# Reading a minibinder interface on a DUF7448 protein

The starting design was a 75-residue minibinder with two helices joined by a loop. Its target was a DUF7448 domain-containing protein from an unclassified Caudoviricetes phage, and the sequence shown may be one domain of that protein.

Target: MSEQGEYVYEQLIGKTFDKVYQNGDVIYFEQDGEVVYKLAHDQSCCEHVYIESVVGDLNDLTGQPLYIAEVVYQDASEEADSDGYVPDSATWSFFKFATIKGYVDVRFHGSSNGYYSETAELFEKGSWGFNYV

Starting binder: QDLEELSIAELEELSRRYHNEYWEELRESGGRRGRGPPSRAARRRFRELMETFDPREERMREIQDALRAKRAAAQ

Predicted starting complex, target first:
Amino acid sequence: MSEQGEYVYEQLIGKTFDKVYQNGDVIYFEQDGEVVYKLAHDQSCCEHVYIESVVGDLNDLTGQPLYIAEVVYQDASEEADSDGYVPDSATWSFFKFATIKGYVDVRFHGSSNGYYSETAELFEKGSWGFNYV
Amino acid sequence: QDLEELSIAELEELSRRYHNEYWEELRESGGRRGRGPPSRAARRRFRELMETFDPREERMREIQDALRAKRAAAQ
């Protein structure tokens, strides 16, 4: 696992954003009219990663400092039944964000043939992956 | 329970409780660490838990919708 995964979430604590919004399968965090974080998957090839659910109001993440920013990854692979078909690899990415205004939970599903990353991550402006998501 | 009868403060507390319970069950299912293959038994238990997540998220949306409506009415 990347050291950046835990560190970048700690960086969010105490920050205040102007806008937080979803466009497609990306959650954008803006400060001073600039996108400074993206919650996304950096597409490599043939994997399929998408936002399965957003619970809460993303606008509750604006105007007040974040005091929760957490991620949990879980294996989404299923055991094949006698007749079933399952992907080679699948992962849930769970994210929790909060300000005093409310909580937002974001859940991504990712599946692949086992060769490509299938997780969502938080990308900071200036990091290598930020410009490609 | 009838969400329309709850105050803003009561809805806020209900929302906090549901989010905390949701997240705690997620952590207890073995999802606190990064990626890695869990045991077959752990995968089965997590899959069973995930079957309850859609109804739980639906309830959390209902609470959030009620809270949003109540806050809007108070402006």

None of these binders was made or assayed, so every structure and outcome is a prediction.

Both helices lay against the target's strands. Binder Trp23, Leu26, Phe46 and Phe53 gathered around target Phe94, while binder Arg16 and His19 rested on target Tyr103. Salt bridges ran along the second helix, out to target Asp57 and Asp60. Each variant was compared with the baseline, the best design up to that point, and all mutations refer to the binder.

## 1. Arg33Tyr

Arg33Tyr was computed to be neutral. In the binder's loop, arginine had only grazed target Tyr73, whereas tyrosine packed against it. The added aromatic contact brought no clear predicted gain, and the baseline stayed as it was.

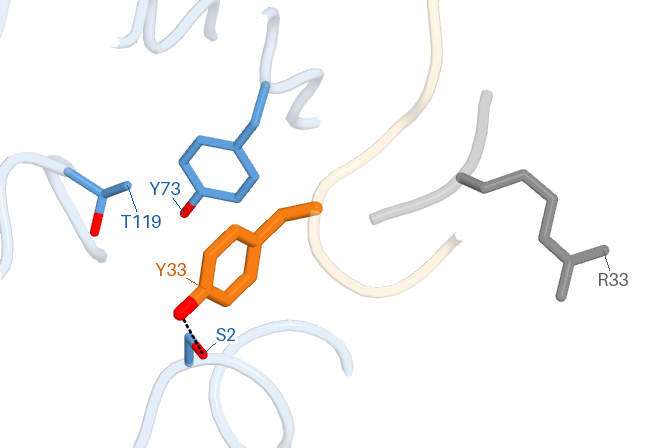
Arg33Tyr near target Tyr73 and Thr119, with the old binder overlaid on the new pose, the old side chain gray, the new one orange and target residues blue. Only one of the repeated predictions is pictured each time, with dashes for its possible hydrogen bonds; the text counts only contacts that most of the models share.

## 2. Arg35Pro

The loop mutation Arg35Pro was also computed to be neutral. Arginine had brushed target Thr91 and Glu118. Proline packed on target Tyr73, as did binder Arg32, and binder Tyr22 met target Asp105. These contacts were not enough to displace the baseline.

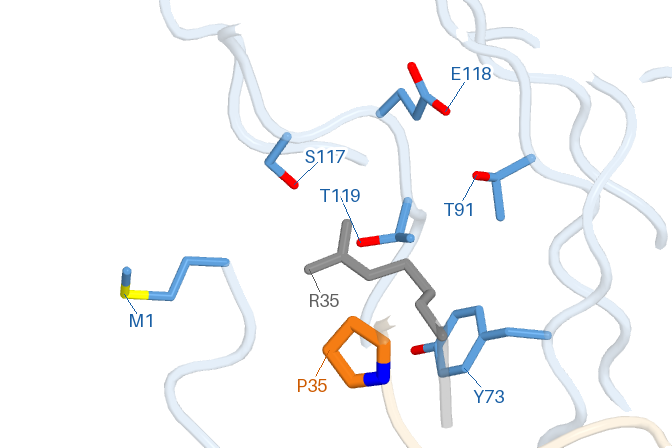
Arg35Pro with target Tyr73, Thr91, Glu118 and Thr119.

## 3. Trp23Arg/Arg35Tyr

Together, Trp23Arg/Arg35Tyr were computed to be unfavorable and were dropped. The variant could not be placed reliably on the target. Tryptophan in the first helix had covered target Glu70, Val72, Phe94, Phe95 and Lys96, while binder Arg35 made little contact. Putting a charge on that largely nonpolar patch was the likelier cause, although the mutations were not separated.

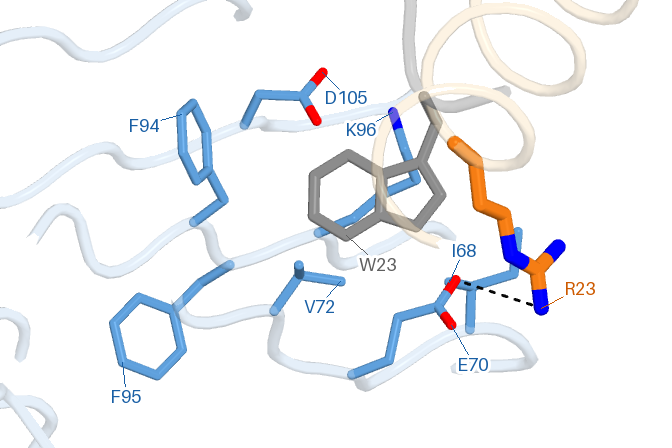
Trp23Arg with target Glu70, Val72, Phe94, Phe95 and Lys96.

## 4. Pro38Gln

Pro38Gln was computed to be favorable and entered the baseline. Proline, in the loop, had simply packed on target Asp75. Glutamine kept that contact and added hydrogen bonds to target Gln74 and the backbone of Asp75. Proline has no hydrogen-bond donor, so a side-chain amide plausibly suited this polar strand better.

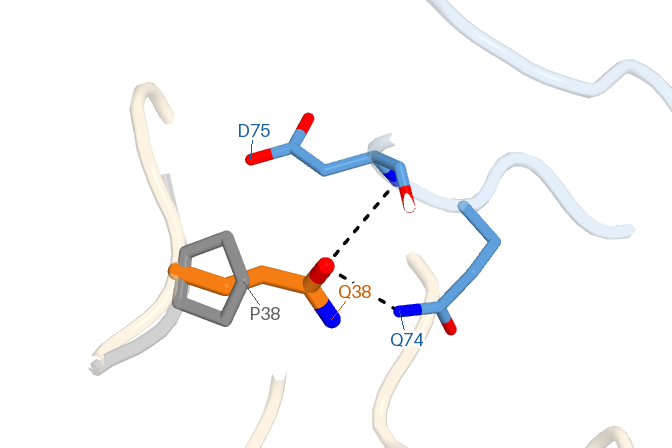
Pro38Gln with target Gln74 and Asp75.

## 5. Trp23Phe

Trp23Phe was computed to be favorable and was carried forward. Phenylalanine packed on the same target residues as tryptophan, Glu70 to Val72 and Phe94 to Lys96, but gave up a hydrogen bond to target Asp105.

Nearby, binder His19 reached target Val55 and binder Tyr22 reached target Asp105. Binder Leu26 traded packing on target Val72 for a backbone hydrogen bond to target Gln74. The smaller ring may have let the helix settle more comfortably while still covering the patch.

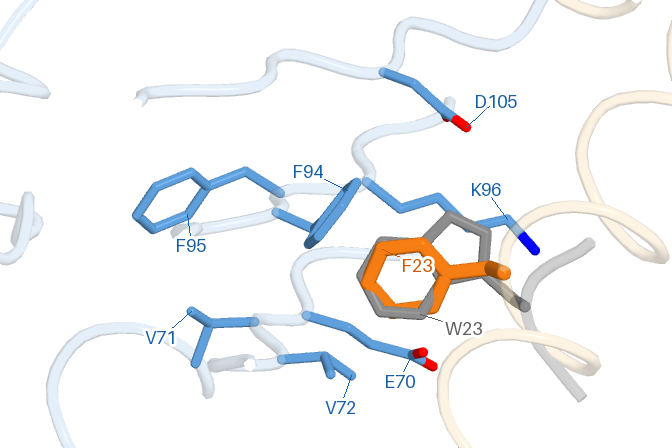
Trp23Phe with target Glu70, Val71, Val72, Phe94, Phe95, Lys96 and Asp105.

## 6. Arg35Ile

For Arg35Ile, the computed effect was neutral. In this baseline, the loop arginine packed on target Thr119, whereas isoleucine made only a glancing contact with target Met1. A nonpolar side chain alone seemed to offer nothing here, and it was not kept.

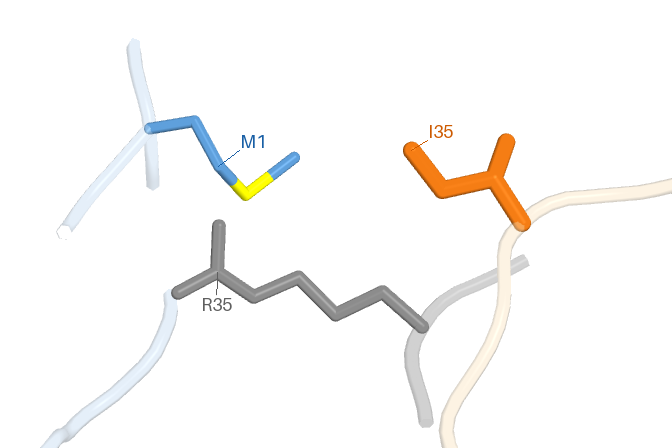
Arg35Ile near target Met1, with the old binder overlaid on the new pose.

## 7. Arg71Trp

Arg71Trp was computed to be unfavorable, so arginine stayed. Near the end of the second helix, it formed a salt bridge with target Asp60 and a hydrogen bond to the backbone of target Lys101. Tryptophan held no lasting contact, probably because its uncharged ring could not replace that pairing. New packing between binder His19 and target Asp105 did not compensate.

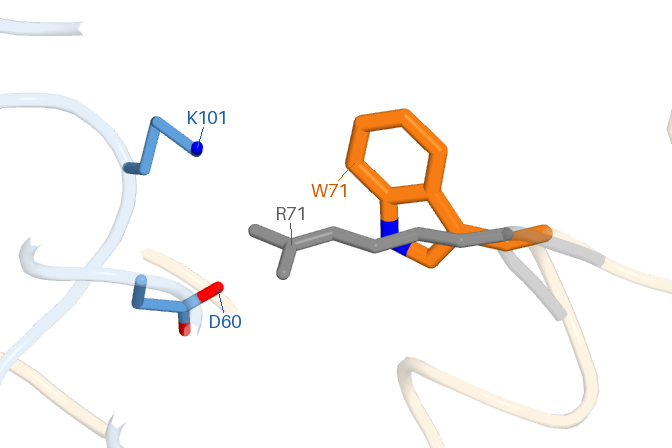
Arg71Trp with target Asp60 and Lys101.

## 8. Arg35Pro

On the baseline containing Phe23 and Gln38, Arg35Pro was computed to be favorable and was adopted. Proline kept arginine's packing on target Thr119 and added target Tyr73. Binder Arg61 gained a hydrogen bond to target Ser53, while binder Leu26 and Ser29 lost theirs to target Gln74.

Proline restricts the backbone and may have steadied the loop. Because it had been neutral in variant 2, where it packed on Tyr73 but not Thr119, its value apparently depended on the surrounding design.

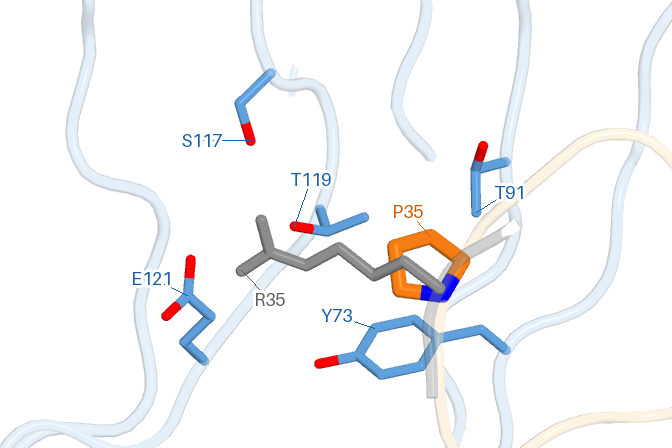
Arg35Pro with target Tyr73, Thr91, Ser117 and Thr119.

## 9. Gly36Val

Gly36Val was computed to be neutral and was left out. Both residues sat in the loop, scarcely reaching target Asp75. Binder Arg43 exchanged a salt bridge with target Glu78 for a hydrogen bond to the backbone of target Ser77, and binder Arg61 lost its bond to target Ser53, with little net effect.

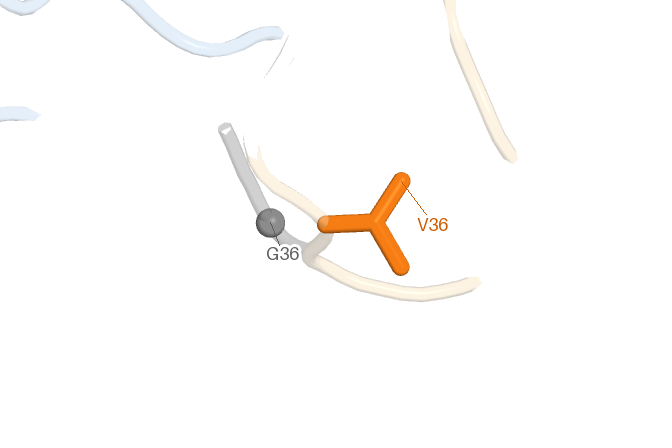
Gly36Val, with no target residue close enough to be drawn.

## 10. Glu57Arg

The charge reversal Glu57Arg was computed to be unfavorable and was discarded. Glutamate in the second helix had hydrogen-bonded to target Ser53, packed on target Val55 and formed a salt bridge with target Arg107. Arginine kept the first two contacts but brought a positive charge against Arg107.

Repulsion in place of attraction was the likely cost. Binder Tyr22, Pro35 and Phe53 also lost packing, and restored hydrogen bonds to target Gln74 did not rescue the variant.

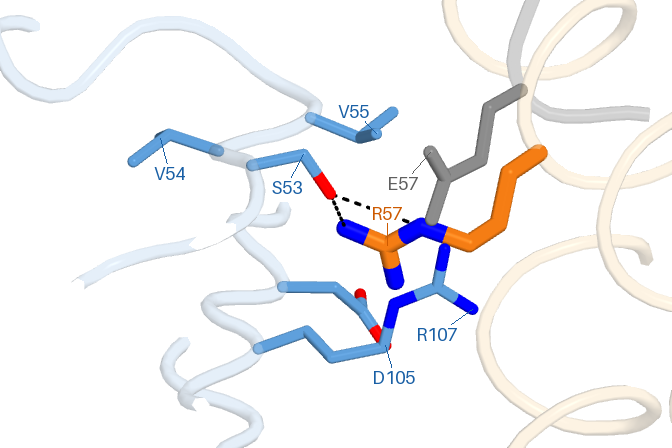
Glu57Arg with target Ser53, Val55 and Arg107.

## 11. Phe23Tyr/Leu26Tyr

Phe23Tyr/Leu26Tyr was computed to be strongly unfavorable and was not retained. No dependable binding arrangement emerged. The original residues lay about a turn apart on the first helix, both against target Phe94. Tyrosine added a hydroxyl at each position and considerable bulk at position 26, which may have crowded the patch or buried polar groups. Neither mutation could be blamed individually.

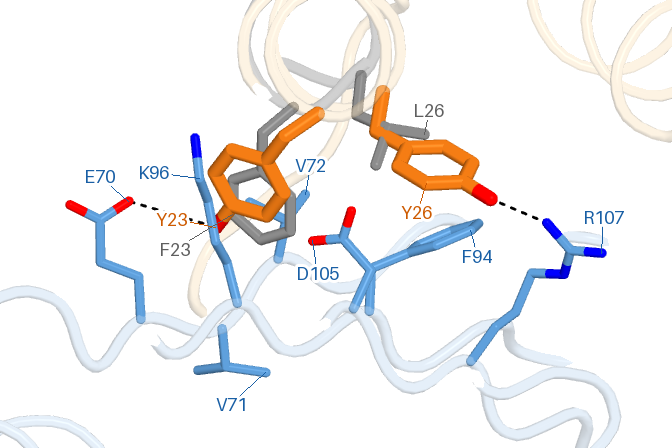
Phe23Tyr/Leu26Tyr with target Glu70, Val72, Phe94 and Lys96.

## 12. Gly34Val/Met50Leu

Gly34Val/Met50Leu was computed to be favorable, and both mutations joined the baseline. Valine in the loop only skimmed target Tyr73, as glycine had. Leucine in the second helix packed on target Trp92, as methionine had.

The contacts changed elsewhere. Binder Arg40 packed on target Glu79, and binder Arg43 switched its salt bridge from target Glu78 to Glu79 and bonded to the backbone of target Ser77. Binder Arg61 lost its bond to target Ser53. Both new residues are less flexible than their predecessors, which may have helped, but their contributions were not isolated.

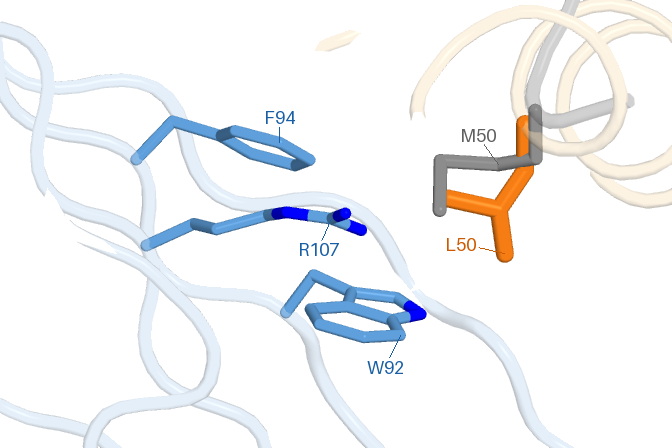
Met50Leu with target Trp92, Phe94 and Arg107.

## 13. Arg61Gln

Arg61Gln was computed to be neutral, leaving the baseline intact. Arginine in the second helix had packed on target Val55, while the shorter glutamine only brushed target Val54 through Gly56. That packing appeared dispensable.

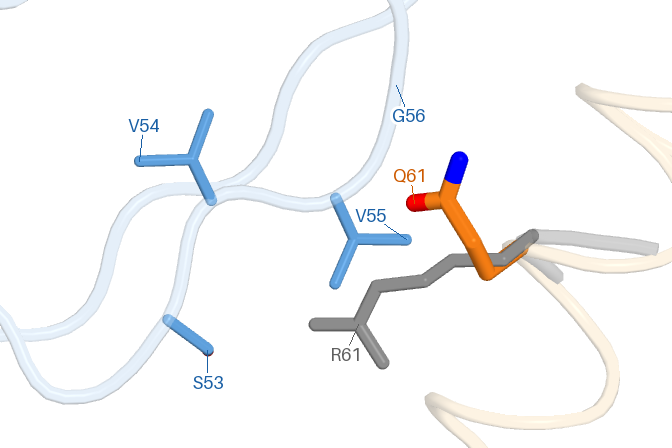
Arg61Gln with target Ser53, Val54, Val55 and Gly56.

## 14. Ser15Arg/His19Asn

Two first-helix mutations, Ser15Arg/His19Asn, were computed to be strongly unfavorable and were set aside. Serine had no persistent contact, whereas arginine packed on target Tyr103 and bonded to the backbone of target Lys101. Asparagine preserved histidine's contacts with target Tyr103 and Asp105 and added target Lys96, but lost target Val55.

Binder Asn20 lost its hydrogen bond to target Lys96, binder Tyr22 left target Phe94, and binder Gln64 left target Gly56. These losses may have outweighed the gains, though this variant could not show which mutation was responsible.

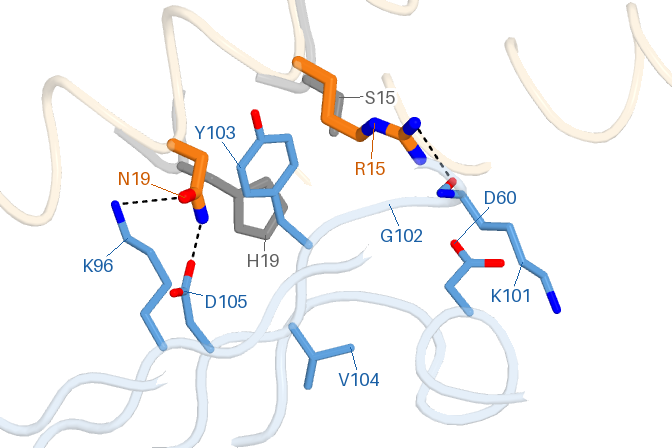
Ser15Arg/His19Asn with target Lys96, Lys101, Tyr103 and Asp105.

## 15. Ser29Ala

Ser29Ala was computed to be neutral and was not taken up. This first-helix serine had already lost its hydrogen bond to target Gln74 in variant 8. Both it and alanine made only marginal contact there, so the hydroxyl apparently contributed little.

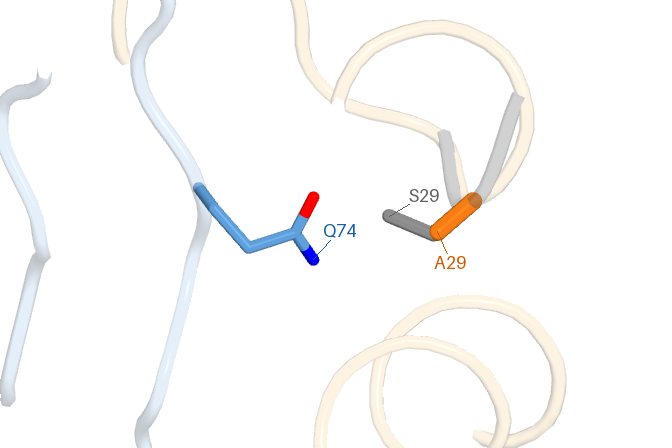
Ser29Ala with target Gln74.

## 16. His19Asn

Alone, His19Asn was computed to be strongly unfavorable, and histidine was retained. Asparagine again hydrogen-bonded to target Lys96 and Asp105 and packed on target Lys96 and Tyr103, but missed target Val55. Binder Tyr22 again lost target Phe94, and binder Gln64 lost target Asp57, while binder Arg61 gained a bond to the backbone of target Val54.

This mutation was therefore sufficient for a large penalty like that in variant 14. Histidine's ring probably filled the space between Val55 and Tyr103 better than a small amide, even one making an extra hydrogen bond.

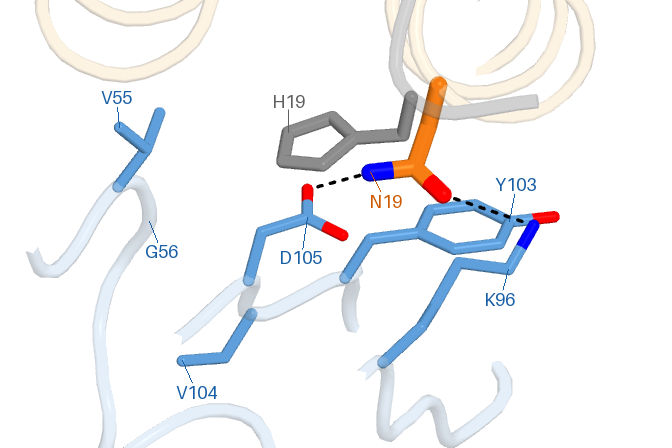
His19Asn with target Val55, Lys96, Tyr103 and Asp105.

## 17. Arg71Val

Arg71Val was computed to be unfavorable and was rejected. The short side chain lost both the salt bridge to target Asp60 and the bond to the backbone of target Lys101. With small and large hydrophobic replacements both faring worse, arginine's charge and hydrogen bonding seemed to be what mattered.

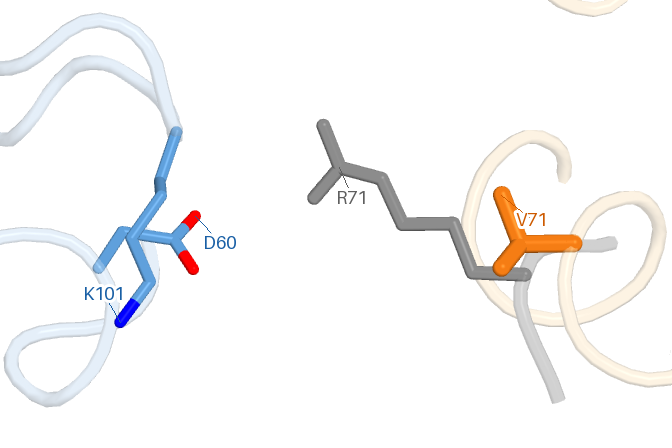
Arg71Val with target Asp60 and Lys101.

## 18. Asp65Asn

The computed effect of Asp65Asn was neutral, and the baseline stood. Neither residue kept in contact with the target from this second-helix position, which probably explained why removing the charge mattered so little.

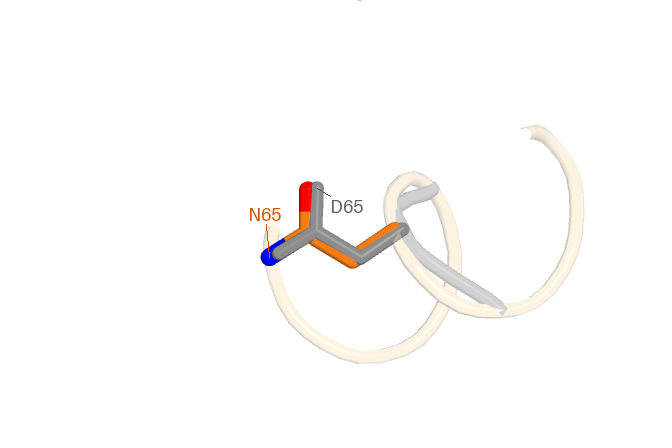
Asp65Asn, with no target residue near enough to be drawn.

## 19. Ser15Arg/Gln64His

Ser15Arg/Gln64His was computed to be strongly unfavorable and was not kept. The binder shifted on the target. Glutamine in the second helix had packed on target Gly56 and Asp57, whereas histidine packed on target Gln43 and bonded to its backbone. Arginine, replacing a serine without steady contacts, only grazed Gln43.

Binder His19 lost target Val55, binder Tyr22 lost target Phe94, and binder Arg68 lost its salt bridge to target Asp57. The shift probably explained the penalty, but neither mutation was tried alone.

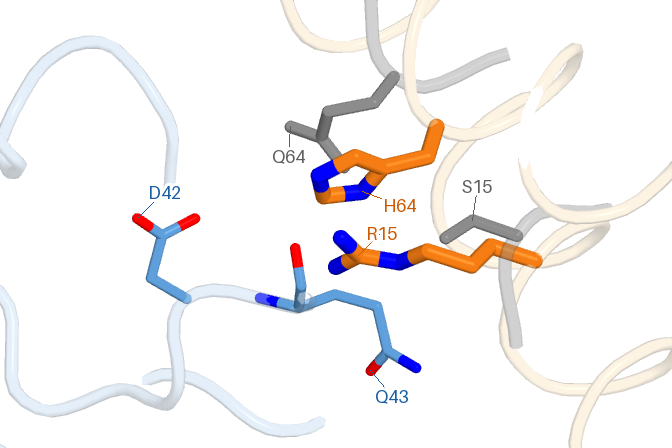
Ser15Arg/Gln64His near target Asp42 and Gln43, with the old binder overlaid on the new pose.

## What the predictions favored

The best design was variant 12, carrying Trp23Phe/Gly34Val/Arg35Pro/Pro38Gln/Met50Leu. It was computed to be far more favorable than the start, with a confidently modelled interface.

Final binder: QDLEELSIAELEELSRRYHNEYFEELRESGGRRVPGPQSRAARRRFRELLETFDPREERMREIQDALRAKRAAAQ

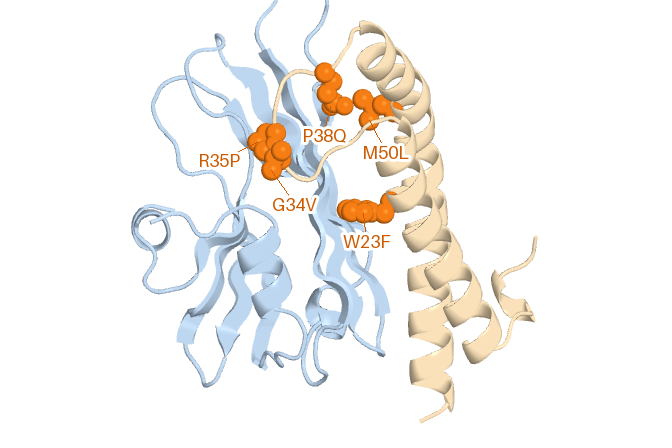
The final complex, with the target pale blue, the binder pale orange and side chains that differ from the start as orange spheres.

The predictions favored a nonpolar core over target Val72, Trp92 and Phe94, supplied by binder Phe23, Leu26, Phe46, Leu50 and Phe53. Phenylalanine did better than tryptophan at position 23. Beside this core, binder position 19 preferred histidine, which spanned target Val55 and Tyr103 while bonding to target Asp105.

Around the core, the predictions favored complementary charges, particularly binder Glu57 facing target Arg107 and binder Arg71 facing target Asp60. The loop benefited from binder Gln38 bonding to target Gln74 and Asp75 and, once Phe23 and Gln38 were present, from binder Pro35 against target Tyr73 and Thr119. Binder positions 29, 33, 36, 61 and 65 tolerated the substitutions tried.

The changes to avoid, by these predictions, were asparagine at binder position 19, a positive charge at 57 and hydrophobic residues at 71. Variants that put arginine or tyrosines into the core, or arginine at 15, also fared worse, though those mutations were only seen in pairs.